A minibinder against RuvA, one design at a time

The starting design is a 65-residue minibinder that lays its first helix and its third strand against strands and loops of RuvA, a Holliday junction branch migration subunit from a Thermotogota bacterium. All the structures and binding effects described here are computed predictions, with no laboratory measurement behind them.

Target sequence: MLTVVRGKVFGKRDDLLFVDVGSFVLQIRCDRETIESLSKDEDVELHTHLVFNQDGVAIYGFLKESKLRFFEKIMKVSKIGPRTALRIISSTEAGMIARLIKDQDADRLARIPGIGKKTAERLIMELKDEDLGDISQYTPFLTDAVEALVSLGFSRGESNSAVRSVYQQGMGISDIVREALAKLGRKGSE

Starting design: STAERNRRFLQALTEAQALYRKLGRLLTREEREAIIAKHGAKSEIDAEGRLVVRSGNTSAILRTQ

Computed backbone of the complex, before any changes:
Amino acid sequence: MLTVVRGKVFGKRDDLLFVDVGSFVLQIRCDRETIESLSKDEDVELHTHLVFNQDGVAIYGFLKESKLRFFEKIMKVSKIGPRTALRIISSTEAGMIARLIKDQDADRLARIPGIGKKTAERLIMELKDEDLGDISQYTPFLTDAVEALVSLGFSRGESNSAVRSVYQQGMGISDIVREALAKLGRKGSE
Amino acid sequence: STAERNRRFLQALTEAQALYRKLGRLLTREEREAIIAKHGAKSEIDAEGRLVVRSGNTSAILRTQ
């Protein structure tokens, strides 16, 4: 069973990533953030989940194992299949969805494109008591903001602290990074 | 059956990748066709002339030299 796929990005279209693994090119369904972050000819390692059904063998792939595990939990919710789970994860940040589930905020969940009122209620009912992991580690766009700061030379500890201290519900990743940089840069220009 | 079709697809791809890694080169047309036939996988030629192994709506393009 394919649990990790390593290869080179051959192309992308919609929610499909085409990965050249040497002998063949695989089509792998990915969330929008993953598709947008990758370019042709990039080396990639994806954590994958295989779905066997009447349509064939679908491969769902994620850059981070934590996102794969969240996808698997969403996919097991009543009346939520793998394509719907991928659409939900692609509609906003996975960490925001996890937080709204834990907060039992059905109204805000239902306002996310692709999540209706009934789907929001099912997500909450079945997942509110689940171990969704460390929410700070399960918040991929907050993690991406931390990684951006680390790539600029800040320690992971201080980057995490800065991101957490500036994050407010509804901020985009660019706003989070800008505000966190401002905090980290306040040491003065001396 | 659908389950058998999907299994044949995966078996063909798995063997092709294993042979590719063992040989360190792209497979010849004859090697690819032999693997497809051995597992009974479905294949076709696409509009660009590439060999494609298929199960339902899922496909994989076998690389050429």

Along the binder's first helix, T2, R5 and N6 hydrogen-bond to the target's N53–G56 loop. F9, L10 and L13 cover a hydrophobic patch formed by the target's V57, F52 and F24, while Q17 and Y20 meet its V21–S23 loop. Binder residues N57 to R63 run beside the target, bonding to its backbone and ending in a salt bridge to its D20.

Each design is compared with the template, meaning the best design so far. Mutations always refer to the binder.

Design 1. Q: R5, in the first helix, hydrogen-bonds to the backbone of the target's Q54. What does R5→H do? A: It gives a predicted loss, and the starting design stays the template. The mutant cannot be placed reliably on the target, so its contacts are unknown. Histidine seems a poor fit here, but that does not establish that the arginine's bond is needed.

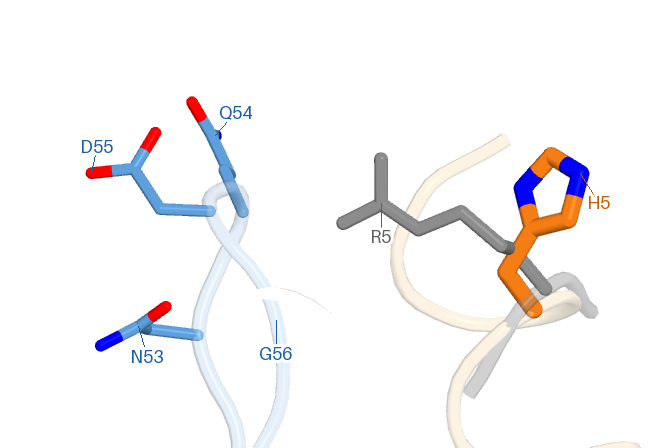
R5→H beside the target's N53–G56 loop, with the old side chain gray, the new one orange and target residues blue. Throughout, dashed lines are the polar contacts of just the one model drawn; the text counts only contacts that most of the models share.

Design 2. Q: A16, further along the helix, only grazes the target's S23. How does A16→R fare? A: This is a poorer predicted binder, with no dependable binding mode. A long, charged side chain may be hard to accommodate where alanine takes up so little room.

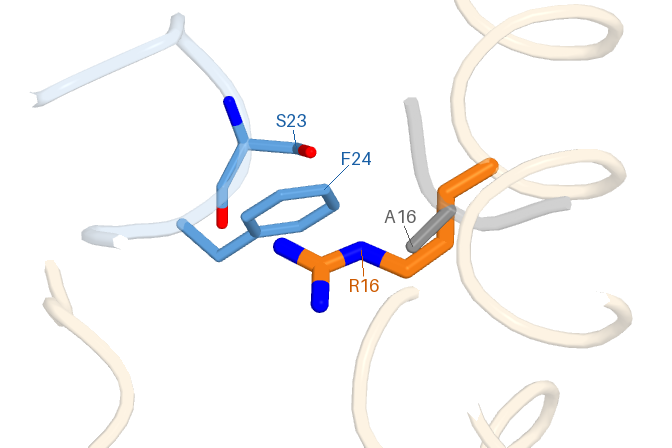
A16→R laid onto the template's pose, near the target's S23 and F24.

Design 3. Q: T2, at the start of the helix, rests against the target's Q54 and hydrogen-bonds to it. What follows from T2→L? A: A predicted loss follows, and the binder's position becomes uncertain. Leucine has no hydroxyl, so it probably makes a worse neighbour for a polar glutamine.

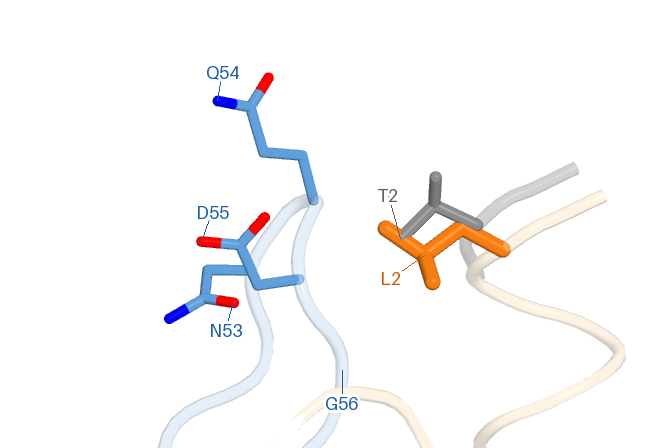
T2→L next to the target's N53, Q54, D55 and G56.

Design 4. Q: Q17, in the first helix, hydrogen-bonds to the target's S23 and the backbone of its V21, and lies against its V21 and F24. What about Q17→Y? A: The mutant is a poorer predicted binder and has no trustworthy placement. Glutamine's flexible amide can both donate and accept hydrogen bonds, and a bulky ring is unlikely to reproduce that fit to the loop.

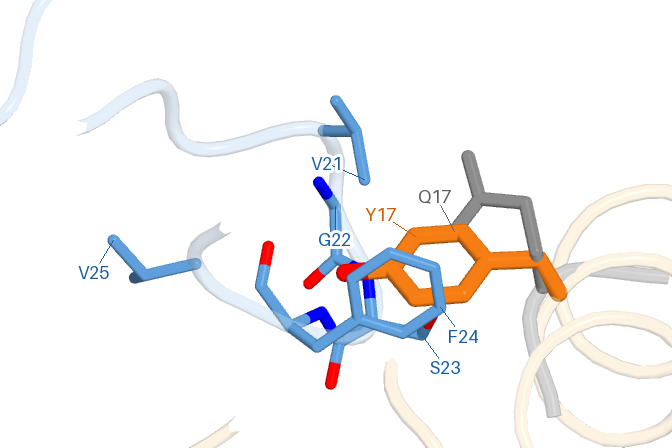
Q17→Y superimposed on the template's pose, with the target's V21 through V25.

Design 5. Q: R63, just past the third strand, contacts the target's D20 and S23, forming a salt bridge with the former and a backbone bond with the latter. What comes of R63→K? A: The result is a predicted gain, and this becomes the template. K63 keeps those interactions, and also touches the target's F24 and hydrogen-bonds to the backbone of its G22. Lysine's smaller charged tip may fit this corner more closely.

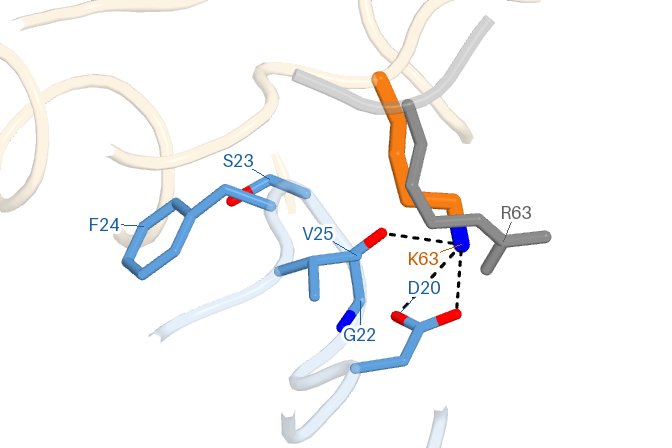
R63→K among the target's D20, G22, S23 and F24.

Design 6. Q: The loop residue N57 shares a backbone hydrogen bond with the target's D55. T58, in the third strand, sits against the target's G56 and V57 and bonds to the backbone of the latter. How do N57→F and T58→V do together? A: They bring a large predicted loss, leaving no credible pose. Valine lacks threonine's hydroxyl, and phenylalanine may suit the turn less well than asparagine, but the two effects cannot be separated.

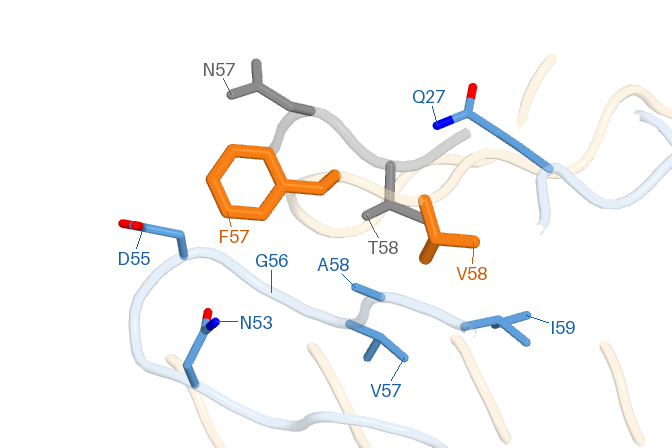
N57→F and T58→V near the target's Q27, D55, G56 and V57.

Design 7. Q: R32, in the second helix, has no consistent contact with the target. What does R32→H bring? A: It makes a far better predicted binder, which takes over as the template. H32 merely brushes the target's S23, and the binder's I61 stops packing against the target's V25. These contacts do not explain the gain, which may arise within the binder's own fold.

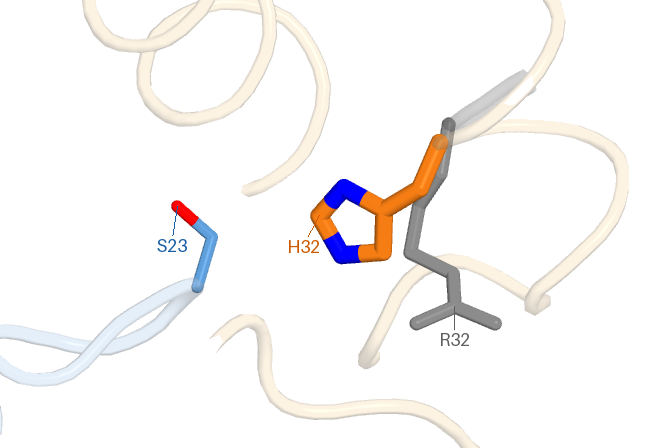
R32→H with the target's S23.

Design 8. Q: S55, in the second strand, lightly touches the target's D55 and G56, while T58 contacts its V57 and bonds to that residue's backbone. What happens with S55→Q and T58→N? A: The pair produces a predicted loss. N58 retains the threonine's contacts, Q55 stays only loosely engaged, and the binder's A60 now meets the target's F24. However, R5 loses its bond to the target's Q54, and Q17 comes away from the target's F24. The larger side chains may shift the helix, though neither can be singled out.

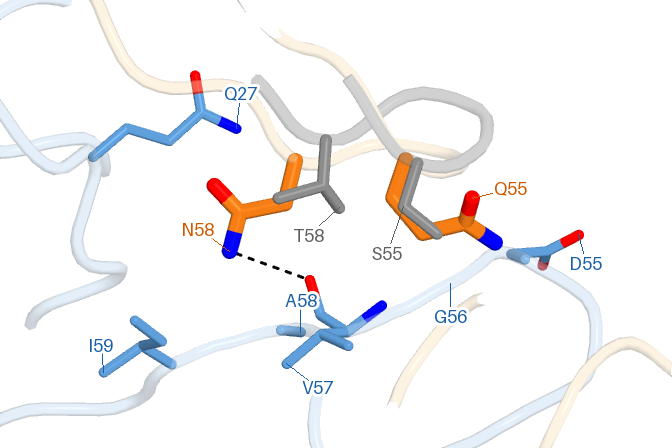
S55→Q and T58→N beside the target's D55, G56 and V57.

Design 9. Q: A16 still only skims the target's S23. How does A16→R behave in a template carrying H32 and K63? A: Once more it is a poorer predicted binder. Here R16 hydrogen-bonds to the backbone of the target's S23, and I61 again packs against the target's V25. An added bond need not pay for itself: the arginine's bulk, or the cost of holding it still, may outweigh the benefit.

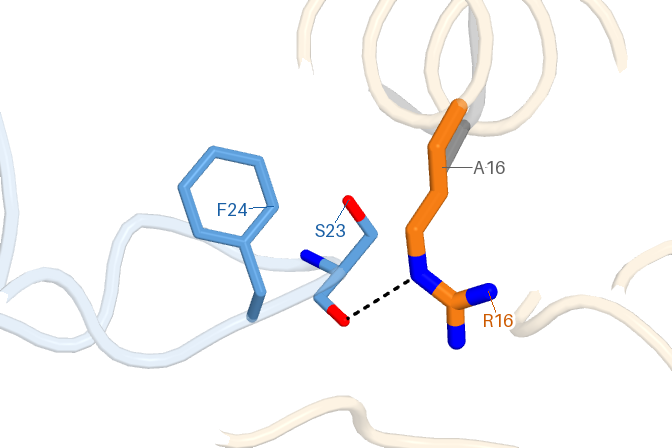
A16→R near the target's S23 and F24.

Design 10. Q: R5 bonds to the backbone of the target's Q54, and S59, in the third strand, is in faint contact with its Q27. What do R5→E and S59→I do together? A: They deliver a predicted gain, and both enter the template. E5 has no lasting target contact, and the binder's I59 only grazes the target's V25, L26 and Q27. Isoleucine favors strands, and glutamate is favorable near the start of a helix, so either might steady the binder. This comparison cannot divide the credit.

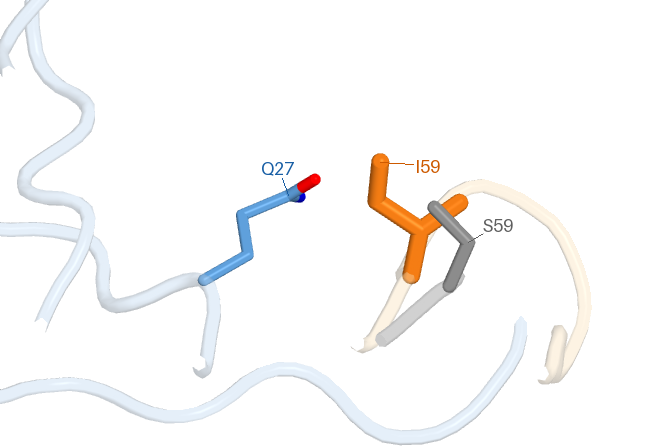
S59→I next to the target's Q27.

Design 11. Q: In the first helix, L10 nestles against the target's L50, F52 and V57, whereas K22 has no regular target contact. What is the effect of L10→F with K22→R? A: Predicted binding is essentially unchanged, so the template stays. F10 keeps the leucine's partners and also reaches the target's L2 and I59, the binder's T2 meets the target's G56, and R22 remains unengaged. The patch appears to have room for a ring, with no evident reward in this pairing.

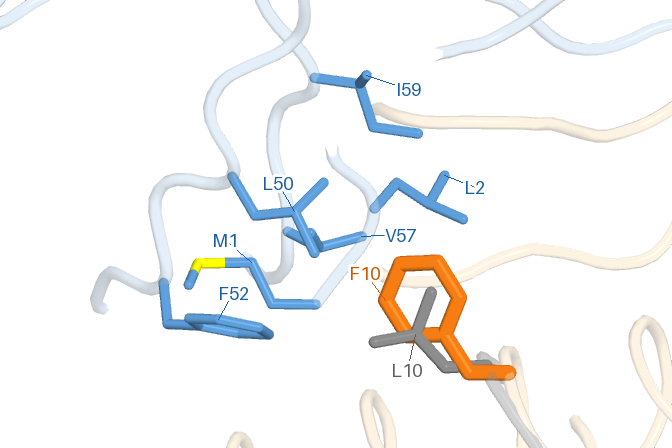
L10→F among the target's L2, L50, F52, V57 and I59.

Design 12. Q: E5 makes no steady target contact, and L10 lies on the target's L50, F52 and V57. What if L10→F comes with E5→R? A: This combination is a poorer predicted binder. F10 again extends to the target's L2, while R5 only brushes its Q54–G56 stretch. Since F10 is tolerated in design 11, suspicion falls on the arginine, without this pair proving it.

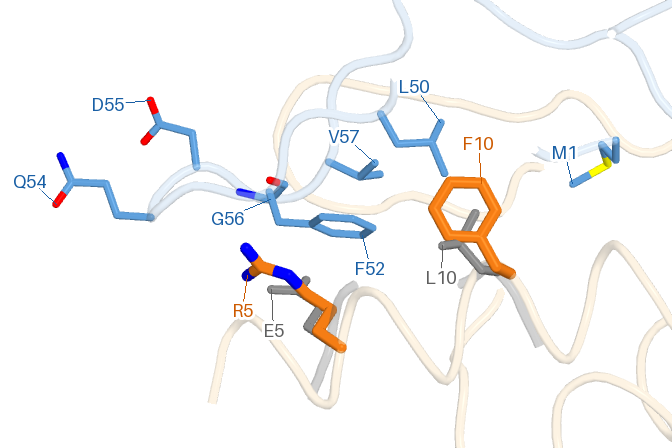
E5→R and L10→F with the target's L50, F52, Q54, D55, G56 and V57.

Design 13. Q: L27, in a binder loop, makes only glancing contact with the target's S23. Where does L27→K lead? A: It leads to a large predicted loss. K27 hydrogen-bonds to the target's S23, and A16 now rests on the target's F24, so the new contacts do not account for the drop. Leucine may help pack the binder's helices, a job lysine would do badly.

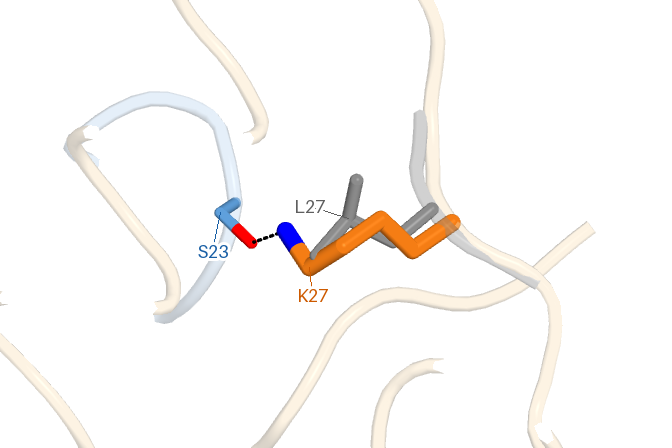
L27→K beside the target's S23.

Design 14. Q: L13, in the first helix, leans on the target's F24. How does L13→M compare? A: It comes out a poorer predicted binder, although M13 touches the same residue. Both side chains are hydrophobic, but leucine's branched, less flexible shape probably fits the ring better.

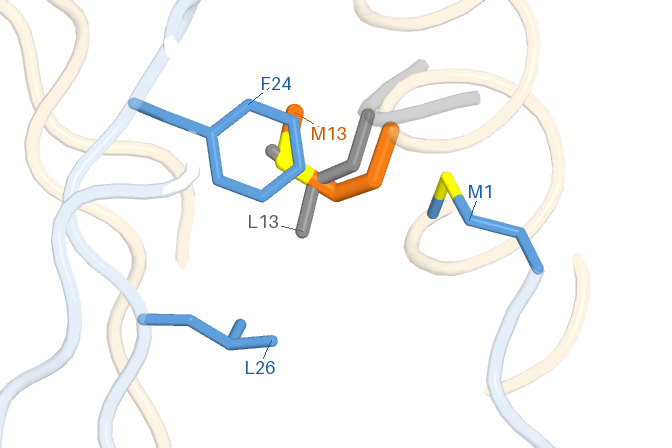
L13→M with the target's M1, F24 and L26.

Design 15. Q: A60, in the third strand, lies at the edge of contact with the target's F24–L26. K63 engages its G22–F24 and forms the salt bridge to its D20. What results from A60→W with K63→D? A: The predicted loss is large, and no convincing complex emerges. Aspartate would face a like charge on the target, and tryptophan could crowd the paired strands. Either or both may be responsible.

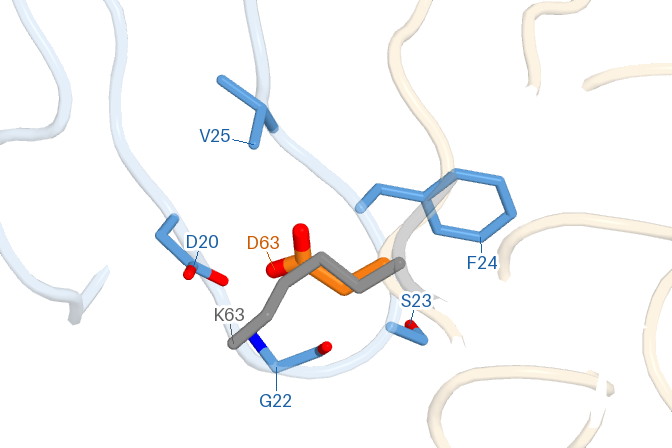
K63→D near the target's D20, G22, S23 and F24.

Design 16. Q: E5 has no stable partner on the target. What does E5→R do by itself? A: It gives a predicted loss, even though R5 restores the bond to the backbone of the target's Q54. This isolates position 5: in this template, glutamate is preferred. Its negative charge may suit the start of the helix and the binder's nearby arginines, whereas neither arginine nor histidine offers that benefit.

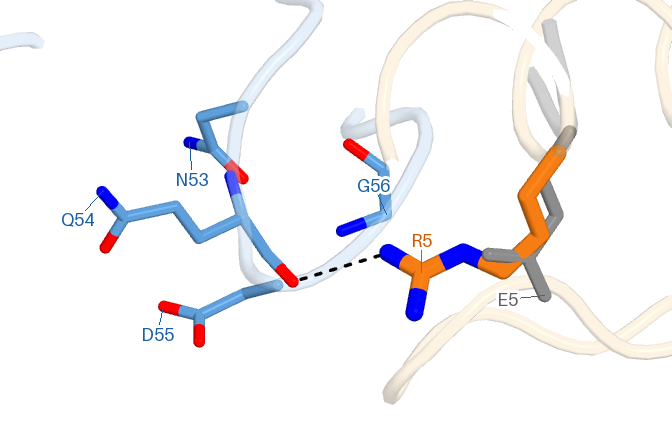
E5→R alongside the target's N53–G56 loop.

Design 17. Q: I61, in the third strand, pairs backbone to backbone with the target's V25. What does I61→V change? A: It yields a poorer predicted binder. The pairing survives, but the backbone of the binder's N57 loses its hydrogen bond to the target's Q27. Isoleucine's extra carbon may support packing that keeps the strand aligned.

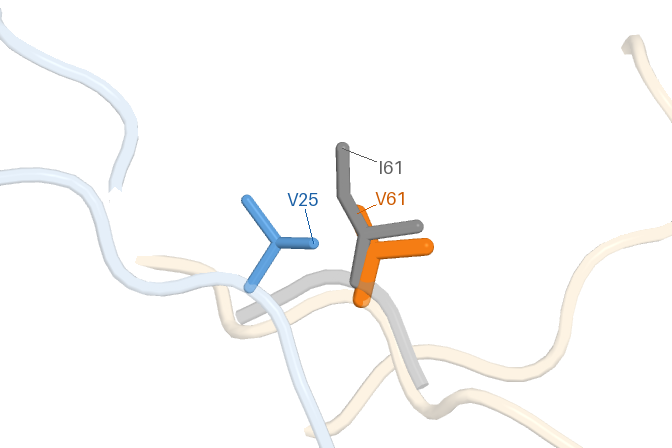
I61→V next to the target's V25.

Design 18. Q: L13 sits against the target's F24. What happens with L13→E? A: A large predicted loss results, and the binder has no reliable placement. Burying a carboxylate against a hydrophobic ring is likely costly. Together with design 14, this suggests that the position needs both nonpolar character and a suitable shape.

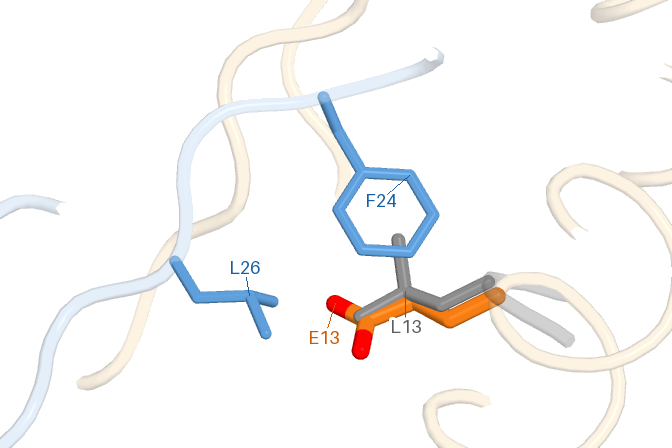
L13→E with the target's F24 and L26.

The best overall is design 10, which carries R5→E, R32→H, S59→I and R63→K. It is a far better predicted binder than the starting design, and its interface is modelled with confidence.

Final design: STAEENRRFLQALTEAQALYRKLGRLLTREEHEAIIAKHGAKSEIDAEGRLVVRSGNTIAILKTQ

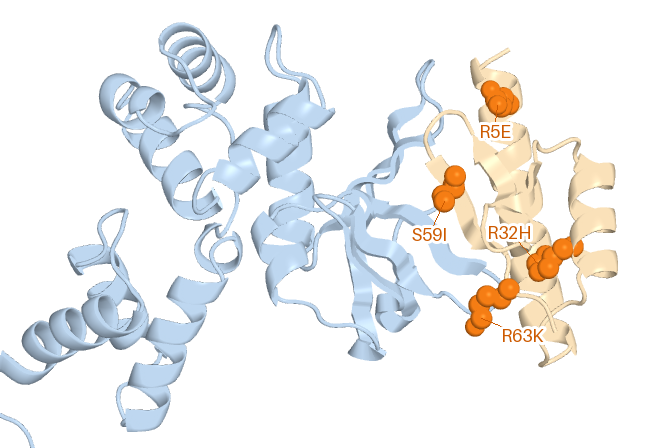
The final complex, with the target pale blue, the binder pale orange and the side chains that differ from the start shown as orange spheres.

What does this target want from a binder? The predictions favor hydrophobic cover for its F24, L50, F52 and V57, supplied by the binder's F9, L10, L13 and L62, with N6 and Y20 at the margins. Leucine is the preferred residue tried at binder position 13, while position 10 seems to tolerate phenylalanine.

They also favor bonds to the target's exposed backbone. The binder's Q17 offers an amide to the V21–S23 loop, its small polar S55 and T58 bond to the target's V57, and its N57 and I61 pair with the target's D55 and V25. At binder position 63, a positive charge faces the target's D20, with lysine preferred to arginine.

Among binder positions with little direct contact, the predictions favor E5, A16, L27 and H32, along with threonine over leucine at position 2. I59 is retained, but its own contribution is unresolved. They disfavor a charge against the target's F24, tyrosine at binder position 17 and a shorter side chain at 61. They also warn against adding long basic residues just to gain a hydrogen bond, since those at binder positions 5, 16 and 27 each make one and still lower predicted binding.